Client: The target is a group 1 truncated hemoglobin from an Oxalobacteraceae bacterium: MRCFKQTTLRRWGRMLAAVALLAGCAATQSPATLYERLGGLPAITALVDKSVDRHVADPRTHHTFDGINLKALKASIVSQVCNASGGPCKYEGATMIEAHRELAITPLQFDVVIGHIRASLDELHVGAREQQELLQIILPMKPDIVGH
The starting design is a 94-residue minibinder: GEEEREEEFKELKKEFRRQLLIIIRLYLNQEKAKNKGASEEEKKKNKKEYKKEMEKNVDDFIEIKKKEGLIKSDEEVKELFELFEKEFKREFKQ

This is the structural model for those sequences.
């Protein structure tokens, strides 16, 4: 009788502890996405706006942007960053290879663009963690952008 | 001289072609998204609308370059629109 009661209580205690452990794990498993930590679409839009303005102002990159409707360019980049950072946007555009085919982007031009992005992130006071995470998404694109 | 002018316009056409490729591909991406589930009539309408928007971008480029003194004749304008038509057909065919 005593063994049966103890066995039953220990099984119930393990079930309750297992439920508490699962609840604790669920509470810690869903950190905010990079999209959310950047500040969502308003923050991404501001970042893209400042970065493209730097591209246009820089003699090393501006020649590709004279006369272009920058609104469409900015919207495309916003959608891509939103999607890549875990946001709700869909990017259904061309691959980086196809988007940059015949544009003859150089390694220097890519690196200048990265510099503009870093400067924009700093100006907007984006945290070091979020800056690094965003750059880790963008930097691997280099082989698909350069030299095509 | 005439040789110097021909080289200037040749470089302008290269710049224009790069910008055309960027713009056309941006609008192809938007058209693809808009055409999801669209009828063939809607797809034809969307292509026409996007071409019209691109023609507006070509007009804006020409106006800017005229003000800069880089486009000086109606024949040069005609050449840029012919280049647009060529690149539009090529990119939208794929």
């Amino acid at each position: 009788m005593r063994c049966f009661k103890q066995t039953t209580l220990r099984r119930w205690g393990r079930m309750l502890a297992a439920v508490a452990l699962l609840a604790g794990c669920a509470a810690t498993q869903s950190p905010a996405t990079l999209y959310e930590r950047l500040g969502g679409l308003p923050a991404i839009t501001a970042l893209v706006d400042k970065s493209v303005d730097r591209h246009v102002a820089d003699p090393r990159t501006h020649h590709t942007f004279d006369g272009i409707n920058l609104k469409a360019l900015k919207a495309s980049i916003v959608s891509q960053v939103c999607n890549a950072s875990g946001g709700p946007c869909k990017y259904e555009g061309a691959t980086m290879i196809e988007a940059h085919r015949e544009l003859a982007i150089t390694p220097l031009q890519f690196d200048v663009v990265i510099g503009h992005i870093r400067a924009s992130l700093d100006e907007l006071h984006v945290g070091a963690r979020e800056q690094q995470e965003l750059l880790q998404i963008i930097l691997p694109m280099k082989p698909d952008i350069v030299g095509h | 001289g005439e040789e110097e002018r021909e080289e200037e316009f040749k470089e302008l056409k290269k710049e224009f072609r790069r910008q055309l490729l960027i713009i056309i591909r941006l609008y192809l991406n938007q058209e693809k998204a808009k055409n999801k589930g669209a009828s063939e009539e809607e797809k034809k309408k969307n292509k026409k609308e996007y071409k019209k928007e691109m023609e507006k971008n070509v007009d804006d480029f020409i106006e800017i370059k005229k003000k800069e003194g880089l486009i000086k004749s109606d024949e040069e304008v005609k050449e840029l629109f012919e280049l647009f038509e060529k690149e539009f057909k090529r990119e939208f065919k794929q």
How does it sit?

Consultant: The structures here are models, so every effect on binding is a prediction, not a measurement. The binder's first helix makes most of the contacts. Its Leu21, Ile22, Ile23 and Leu26 cover a greasy patch formed by the target's Ile68, Leu73 and Leu103, while its Gln19 and Arg25 hydrogen-bond to target backbone. Binder Arg17 and Arg90 form salt bridges with target Glu102, Lys36 with Glu92, and Lys65 with Asp66.

Client: Binder Gln19 bonds to the backbone of target His63 and Asp66 and rests against Thr64, Asp66 and Ile68. How does Q19E affect affinity?

Consultant: Predicted affinity falls sharply, and the variant has no reliable docked position. Glutamate cannot donate hydrogen bonds as the amide can, and it probably clashes electrostatically with target Asp66.

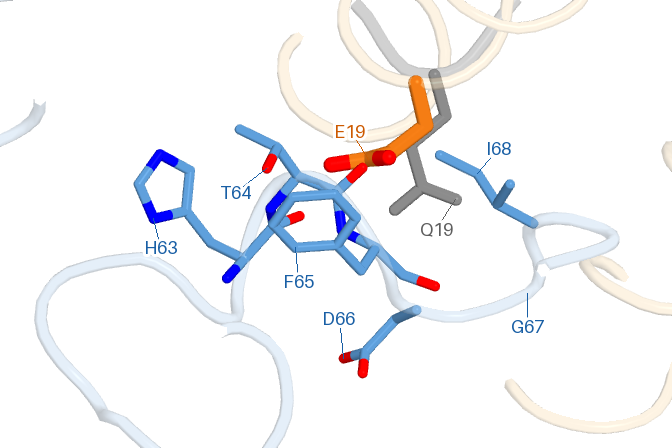
Q19E overlaid on the earlier pose near target His63 to Ile68, with the old side chain gray, the new one orange and target residues blue. Throughout, dashed lines are the polar contacts of just the one model drawn; a bond that most other predictions lack is treated as absent in the text.

Client: Binder Leu21 lies against target Leu103, Gln30 grazes Ala72, and Arg90 pairs with Glu102 close to Arg101. Does L21E/Q30R/R90G leave affinity intact?

Consultant: No, modeled affinity drops steeply, with no convincing complex. A charge against the greasy patch or the lost salt bridge could be responsible, but the effects cannot be separated.

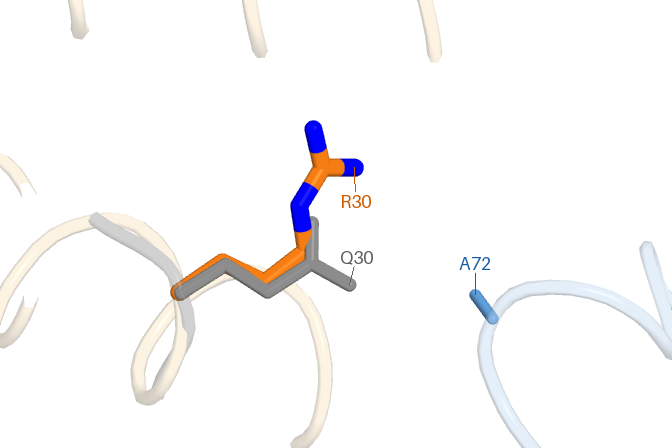
Q30R overlaid on the earlier pose beside target Ala72.

Client: Binder Arg17 pairs with target Glu102, Lys65 pairs with Asp66, and Ile22 contacts Ile68 and Leu103. What does R17K/I22L/K65Q do to binding strength?

Consultant: It is predicted to decrease greatly, and the binder's placement becomes uncertain. The mutations look mild, but together they alter one salt bridge, remove the charge from another and reshape a central hydrophobic side chain.

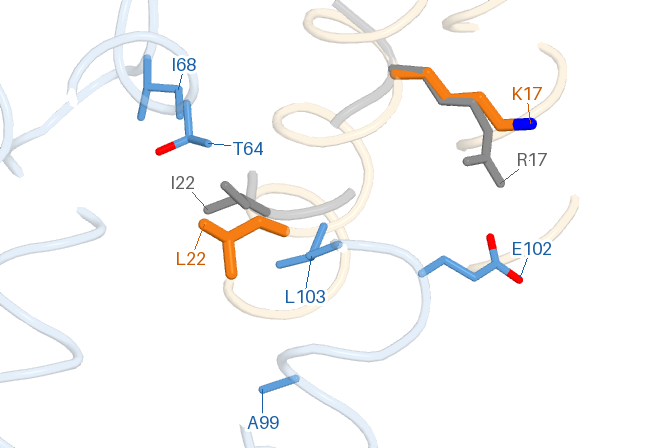
I22L and R17K overlaid on the earlier pose near target Ile68, Glu102 and Leu103.

Client: R17G/I22V/I64Y changes two of those positions, plus binder Ile64, which brushes target Gly67. Is it tolerated?

Consultant: No, much of the predicted affinity is lost, again without a dependable pose. Glycine cannot form the salt bridge and valine offers less hydrophobic surface, though the bulky tyrosine may also contribute.

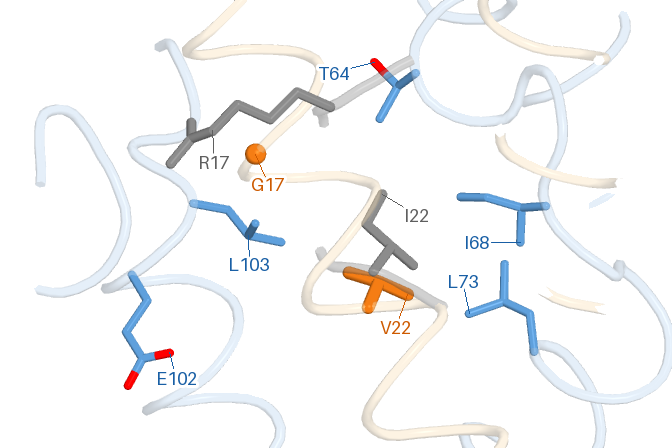
I22V and R17G near target Ile68, Leu73, Glu102 and Leu103.

Client: Back to binder Gln19 and its bonds to the backbone of target His63 and Asp66. What is the effect of Q19N?

Consultant: Predicted affinity increases greatly, and this becomes the working design. Asn19 keeps those bonds and the Thr64 contact, but no longer packs against Asp66 or Ile68. Binder Ile23 now meets target Gly67, Asn57 bonds to that glycine's backbone, and Phe61 rests on Asp66. The shorter amide probably lets this loop settle closer while keeping the hydrogen-bond donor that glutamate lacks.

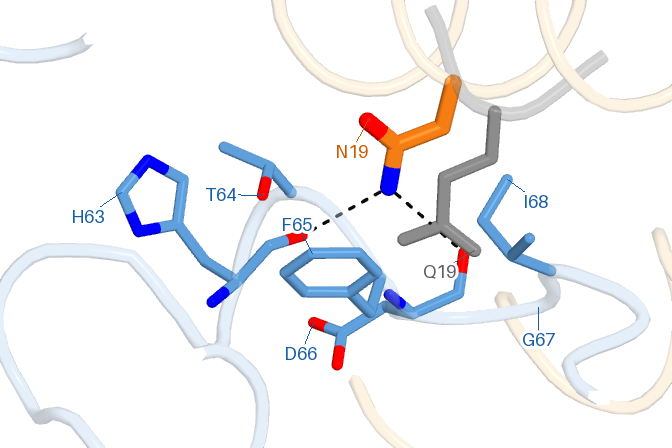
Q19N beside target His63 through Ile68.

Client: With binder Phe61 now resting on target Asp66, does F61V preserve affinity?

Consultant: No, computed affinity drops a long way. Val61 still touches Asp66 and adds Gly67, but binder Asn19 trades its bond to Asp66's backbone for one to Thr64's and stops packing on Thr64. The larger ring may keep the loop aligned with Asn19.

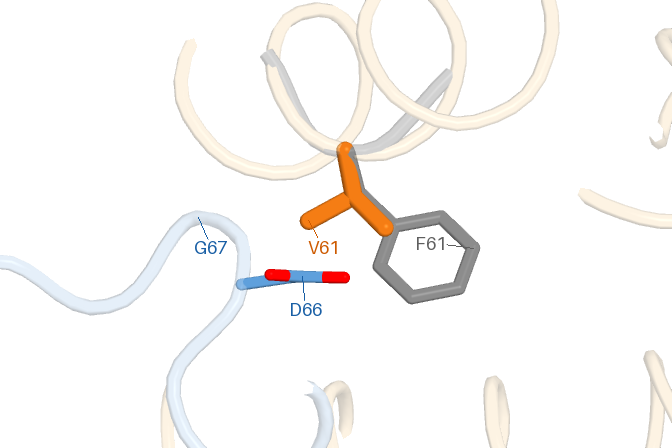
F61V beside target Asp66 and Gly67.

Client: Binder Glu15 touches target His63 near the like-charged Asp66, and Arg18 lies on Thr64 and Leu103. Arg25 touches Ala99 and bonds to the backbone of Glu98, Ala99 and Arg101. What is the impact of E15D/R18Y/R25K?

Consultant: Predicted binding strength decreases. Asp15 has no lasting contact, Tyr18 keeps the same neighbors, and Lys25 loses the bond to Ala99. Lysine may match this stretch of backbone less well than arginine's broad array of donors, but it is not tested alone.

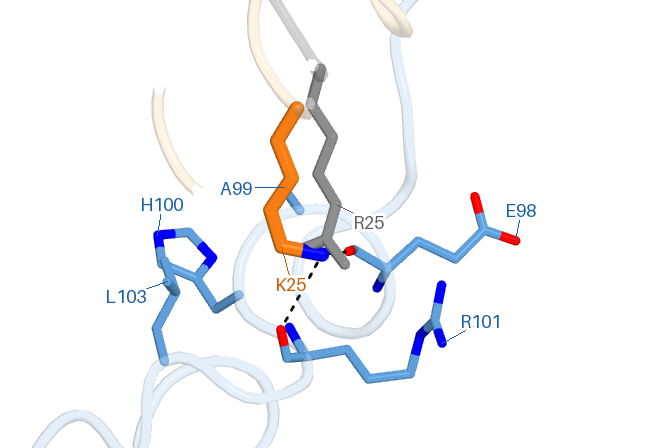
R25K beside target Glu98 to Arg101 and Leu103.

Client: Is R25S/Q30M/D60G tolerated? Besides binder Arg25's backbone bonds, it involves Gln30 and Asp60, which skim target Ala72 and Gly67 respectively.

Consultant: No, the predicted loss is large. Ser25 touches target Met96 but makes none of the arginine's bonds, Met30 has no stable contact, and Gly60 still skims Gly67. The binder also loses Arg17's salt bridge and Asn19's bond to His63. Serine's short reach is a plausible cause, though glycine could also loosen the second helix.

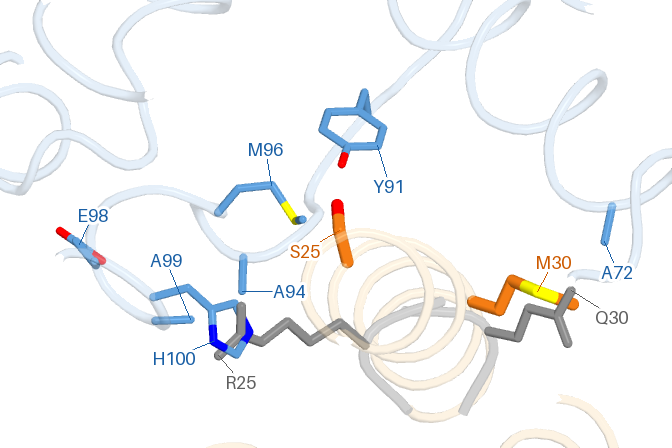
R25S and Q30M with target Ala72, Met96, Glu98 and Ala99.

Client: Binder Glu76, in the third helix, has no lasting contact with the target. How does E76K affect affinity?

Consultant: There is no discernible predicted effect, and the working design stays. Lys76 is also clear of the target, which likely explains why reversing the charge matters so little.

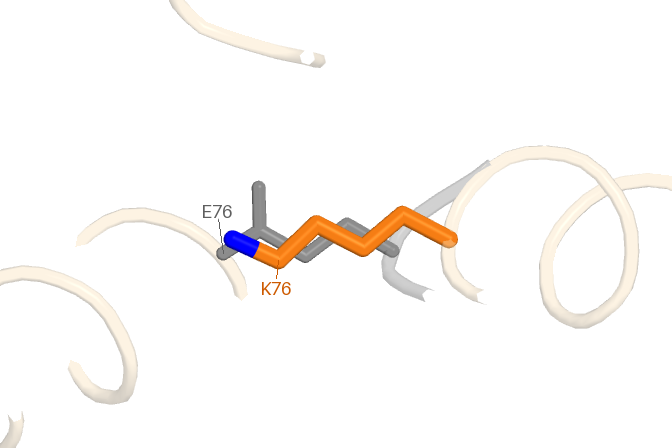
E76K, with no target residue close enough to draw.

Client: Binder Glu15 sits on target His63 near Asp66, Gln30 grazes Ala72, and Ser73 has no steady partner. Does E15Q/Q30L/S73T leave affinity intact?

Consultant: Predicted affinity actually increases, making this the working design. Gln15 lightly touches target His63 and Thr64, Leu30 still grazes Ala72, and Thr73 stays off the interface. Binder Lys65 gains a hydrogen bond to His63. Removing a negative charge near Asp66 may help, although no single mutation can take the credit.

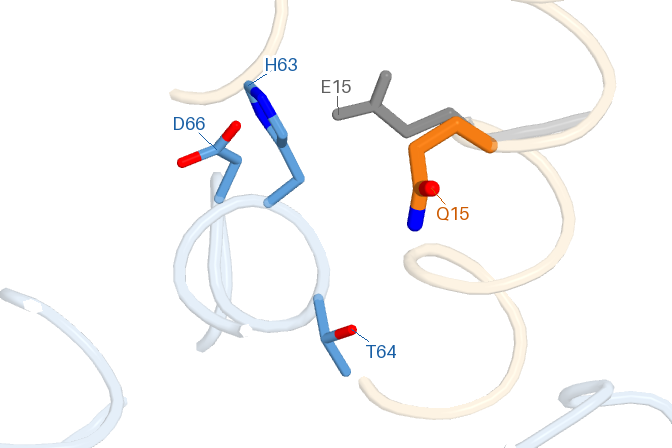
E15Q beside target His63, Thr64 and Asp66.

Client: Binder Val77 makes no persistent target contact. What does V77I do to binding strength?

Consultant: It is essentially unaffected in the predictions, so the mutation is not kept. Ile77 does not engage the target either.

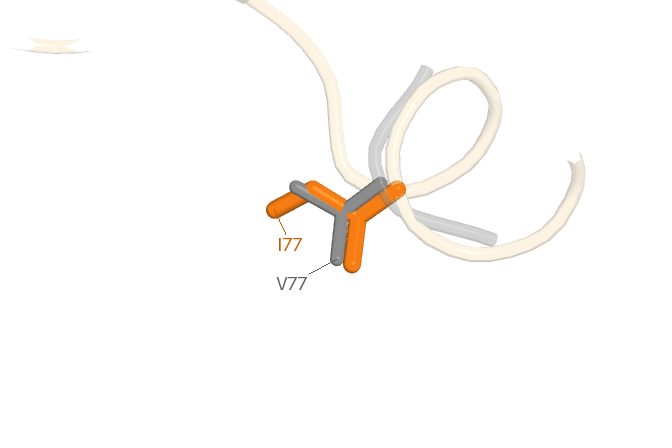
V77I, with no target residue within drawing range.

Client: Binder Asn57 bonds to the backbone of target Gly67, Asp60 brushes that glycine, and Lys66 has no regular contact. Is N57S/D60R/K66I tolerated?

Consultant: Yes, with expected affinity about unchanged, so it is not adopted. Ser57 keeps the bond, Arg60 bonds to and packs against Gly67, and Ile66 stays clear. Binder Leu26 gains target Ala72, and Asn29 engages Gly93 and Ala94, yet these additions bring no clear benefit.

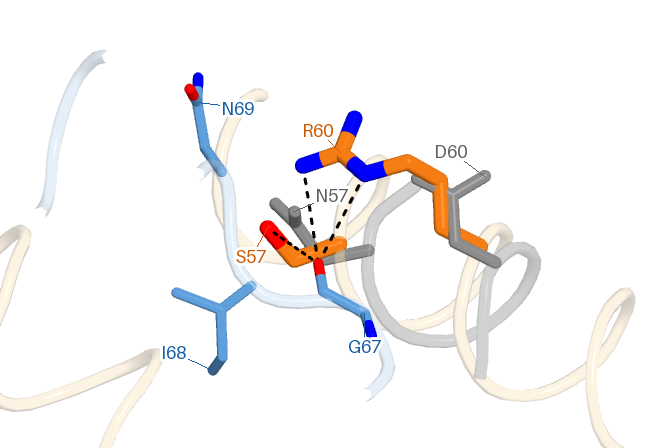
N57S and D60R beside target Gly67, Ile68 and Asn69.

Client: A33P/N57S/D60R repeats the two mutations near target Gly67 and changes binder Ala33, which has no steady contact. What is the effect?

Consultant: No real change in affinity is predicted, and the working design stands. Pro33 just reaches target Glu92, Ser57 keeps its bond, and Arg60 lies against Gly67 without bonding. Proline often disrupts helices, but perhaps this spot is peripheral enough to accept it.

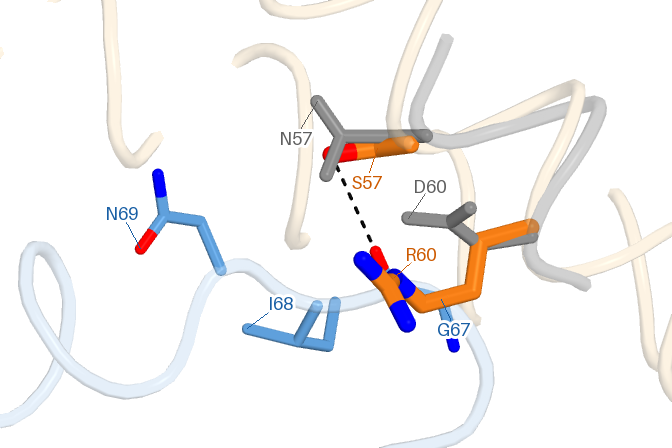
N57S and D60R with target Gly67 through Asn69.

Client: Binder Arg25 holds the backbone of target Glu98, Ala99 and Arg101, Tyr27 touches and hydrogen-bonds to Asn69, and Asp60 skims Gly67. Does affinity survive R25Q/Y27E/D60H?

Consultant: No, modeled affinity plunges and no trustworthy pose emerges. Every variant replacing Arg25 fares worse, which suggests it matters, but each carries other mutations. Here the loss of the tyrosine could be just as important.

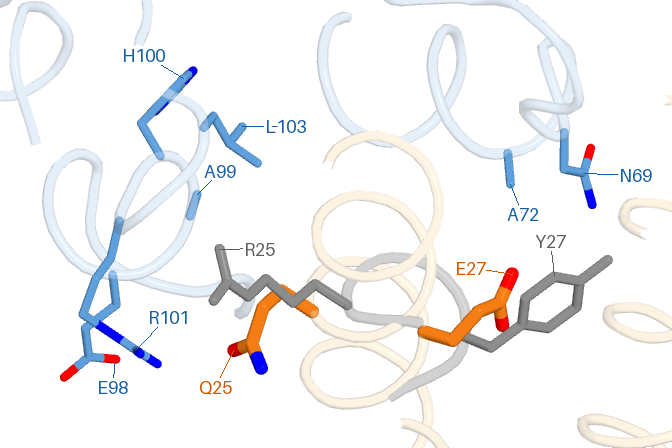
R25Q and Y27E overlaid on the earlier pose near target Asn69, Glu98, Ala99 and Arg101.

Client: Binder Asn29 only lightly touches target Gly93 and Ala94. What is the impact of N29D?

Consultant: Predicted binding strength decreases. Asp29 keeps those light contacts and adds target Ser76 and Tyr91, while binder Asn57 loses its bond to Gly67. A carboxylate without a positive partner may be costly here, though the contacts do not settle the cause.

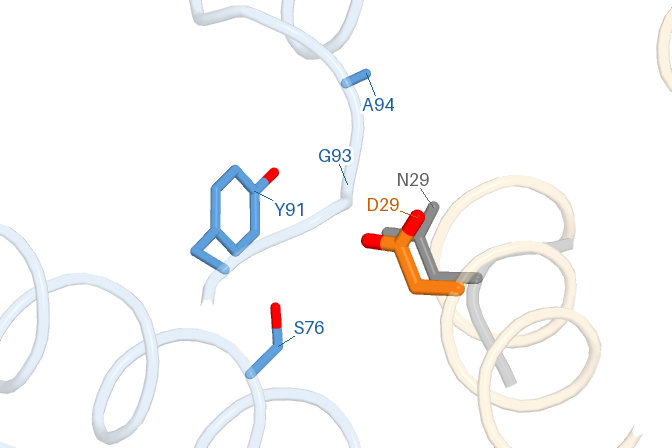
N29D among target Ser76, Tyr91, Gly93 and Ala94.

Client: Binder Lys32 grazes target Glu92, Asn57 bonds to Gly67, and Phe81 has no stable target contact. Is K32R/N57S/F81K tolerated?

Consultant: Yes, predicted affinity is about level, and it is not carried forward. Arg32 lies against Glu92 and bonds to its backbone, Ser57 keeps its bond, and Lys81 remains off the interface. The new bond may add little because it competes with water at the rim.

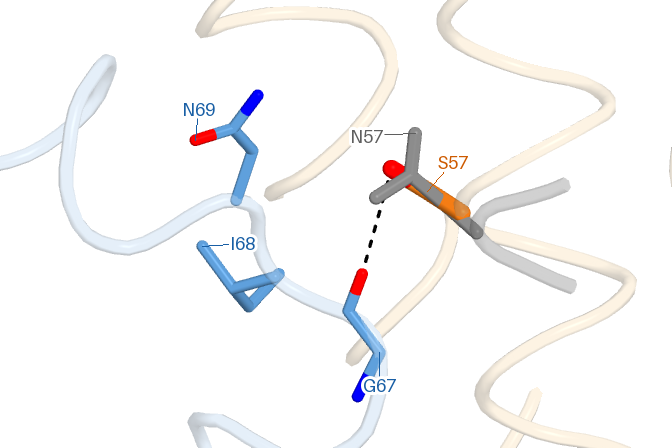
N57S beside target Gly67, Ile68 and Asn69.

Client: Binder Ile23 contacts target Gly67 and Ile68, Phe61 rests on Asp66, and Glu91 lies near the like-charged Glu102. How does I23V/F61Y/E91H affect affinity?

Consultant: Computed affinity falls sharply, and the docking is no longer reliable. Trimming Ile23 and adding a hydroxyl to Phe61 could both disturb the fit around the Asp66 loop, but neither is isolated from the histidine.

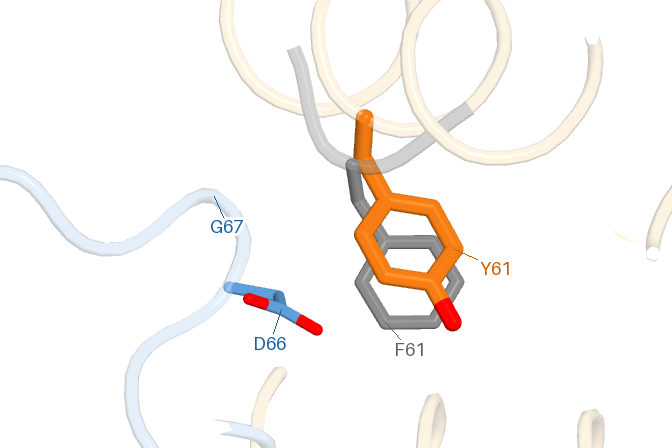
F61Y overlaid on the earlier pose beside target Asp66 and Gly67.

Client: Binder Asp60 makes only glancing contact with target Gly67. Does D60R alone leave affinity intact?

Consultant: Yes, it is predicted to stay about the same, so the working design is unchanged. Arg60 packs against Gly67 and bonds to its backbone, while binder Asn57 loses its own bond there. One interaction may simply replace the other.

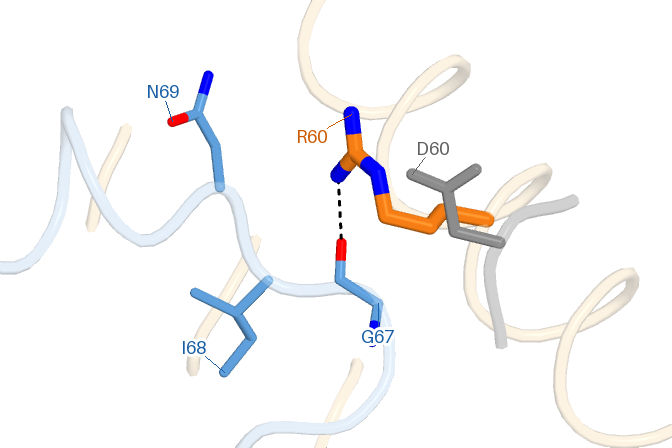
D60R beside target Gly67, Ile68 and Asn69.

Client: Which design comes out best overall?

Consultant: The one carrying E15Q/Q19N/Q30L/S73T, with a confidently modeled interface and far stronger predicted binding than the start: GEEEREEEFKELKKQFRRNLLIIIRLYLNLEKAKNKGASEEEKKKNKKEYKKEMEKNVDDFIEIKKKEGLIKTDEEVKELFELFEKEFKREFKQ

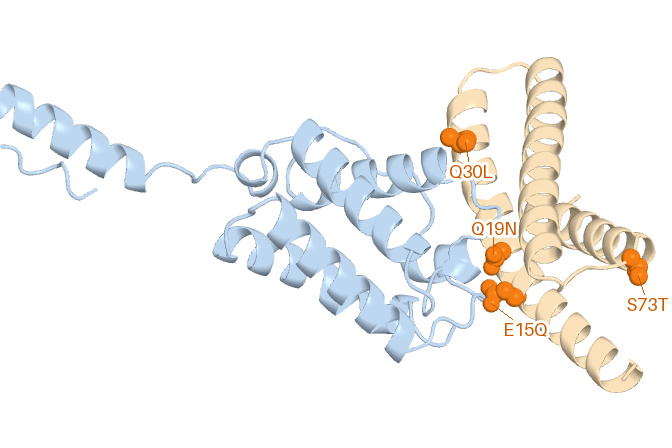
The final complex, with the target pale blue, the binder pale orange and side chains that differ from the start as orange spheres.

Client: So what does this target want from a binder?

Consultant: The predictions favor hydrophobic side chains at binder positions 21, 22, 23 and 26, covering target Ile68, Leu73 and Leu103, with hydrogen bonds to exposed backbone on either side. The clearest preferences, from single mutations, are a short neutral amide at 19 and phenylalanine over valine at 61, both facing the Asp66 loop, and asparagine over aspartate at 29.

Combined mutations give weaker support for keeping binder Arg25 against the backbone from Glu98 to Arg101, Tyr27 against Asn69, and the salt bridges from Arg17 and Arg90 to Glu102 and from Lys65 to Asp66. They also suggest a neutral residue at 15. The models disfavor acids at 19 and 29, and variants that shrink or reshape the central hydrophobic residues fare poorly. Extra rim contacts from binder positions 32 and 60, or changes at 76 and 77, offer no clear predicted gain.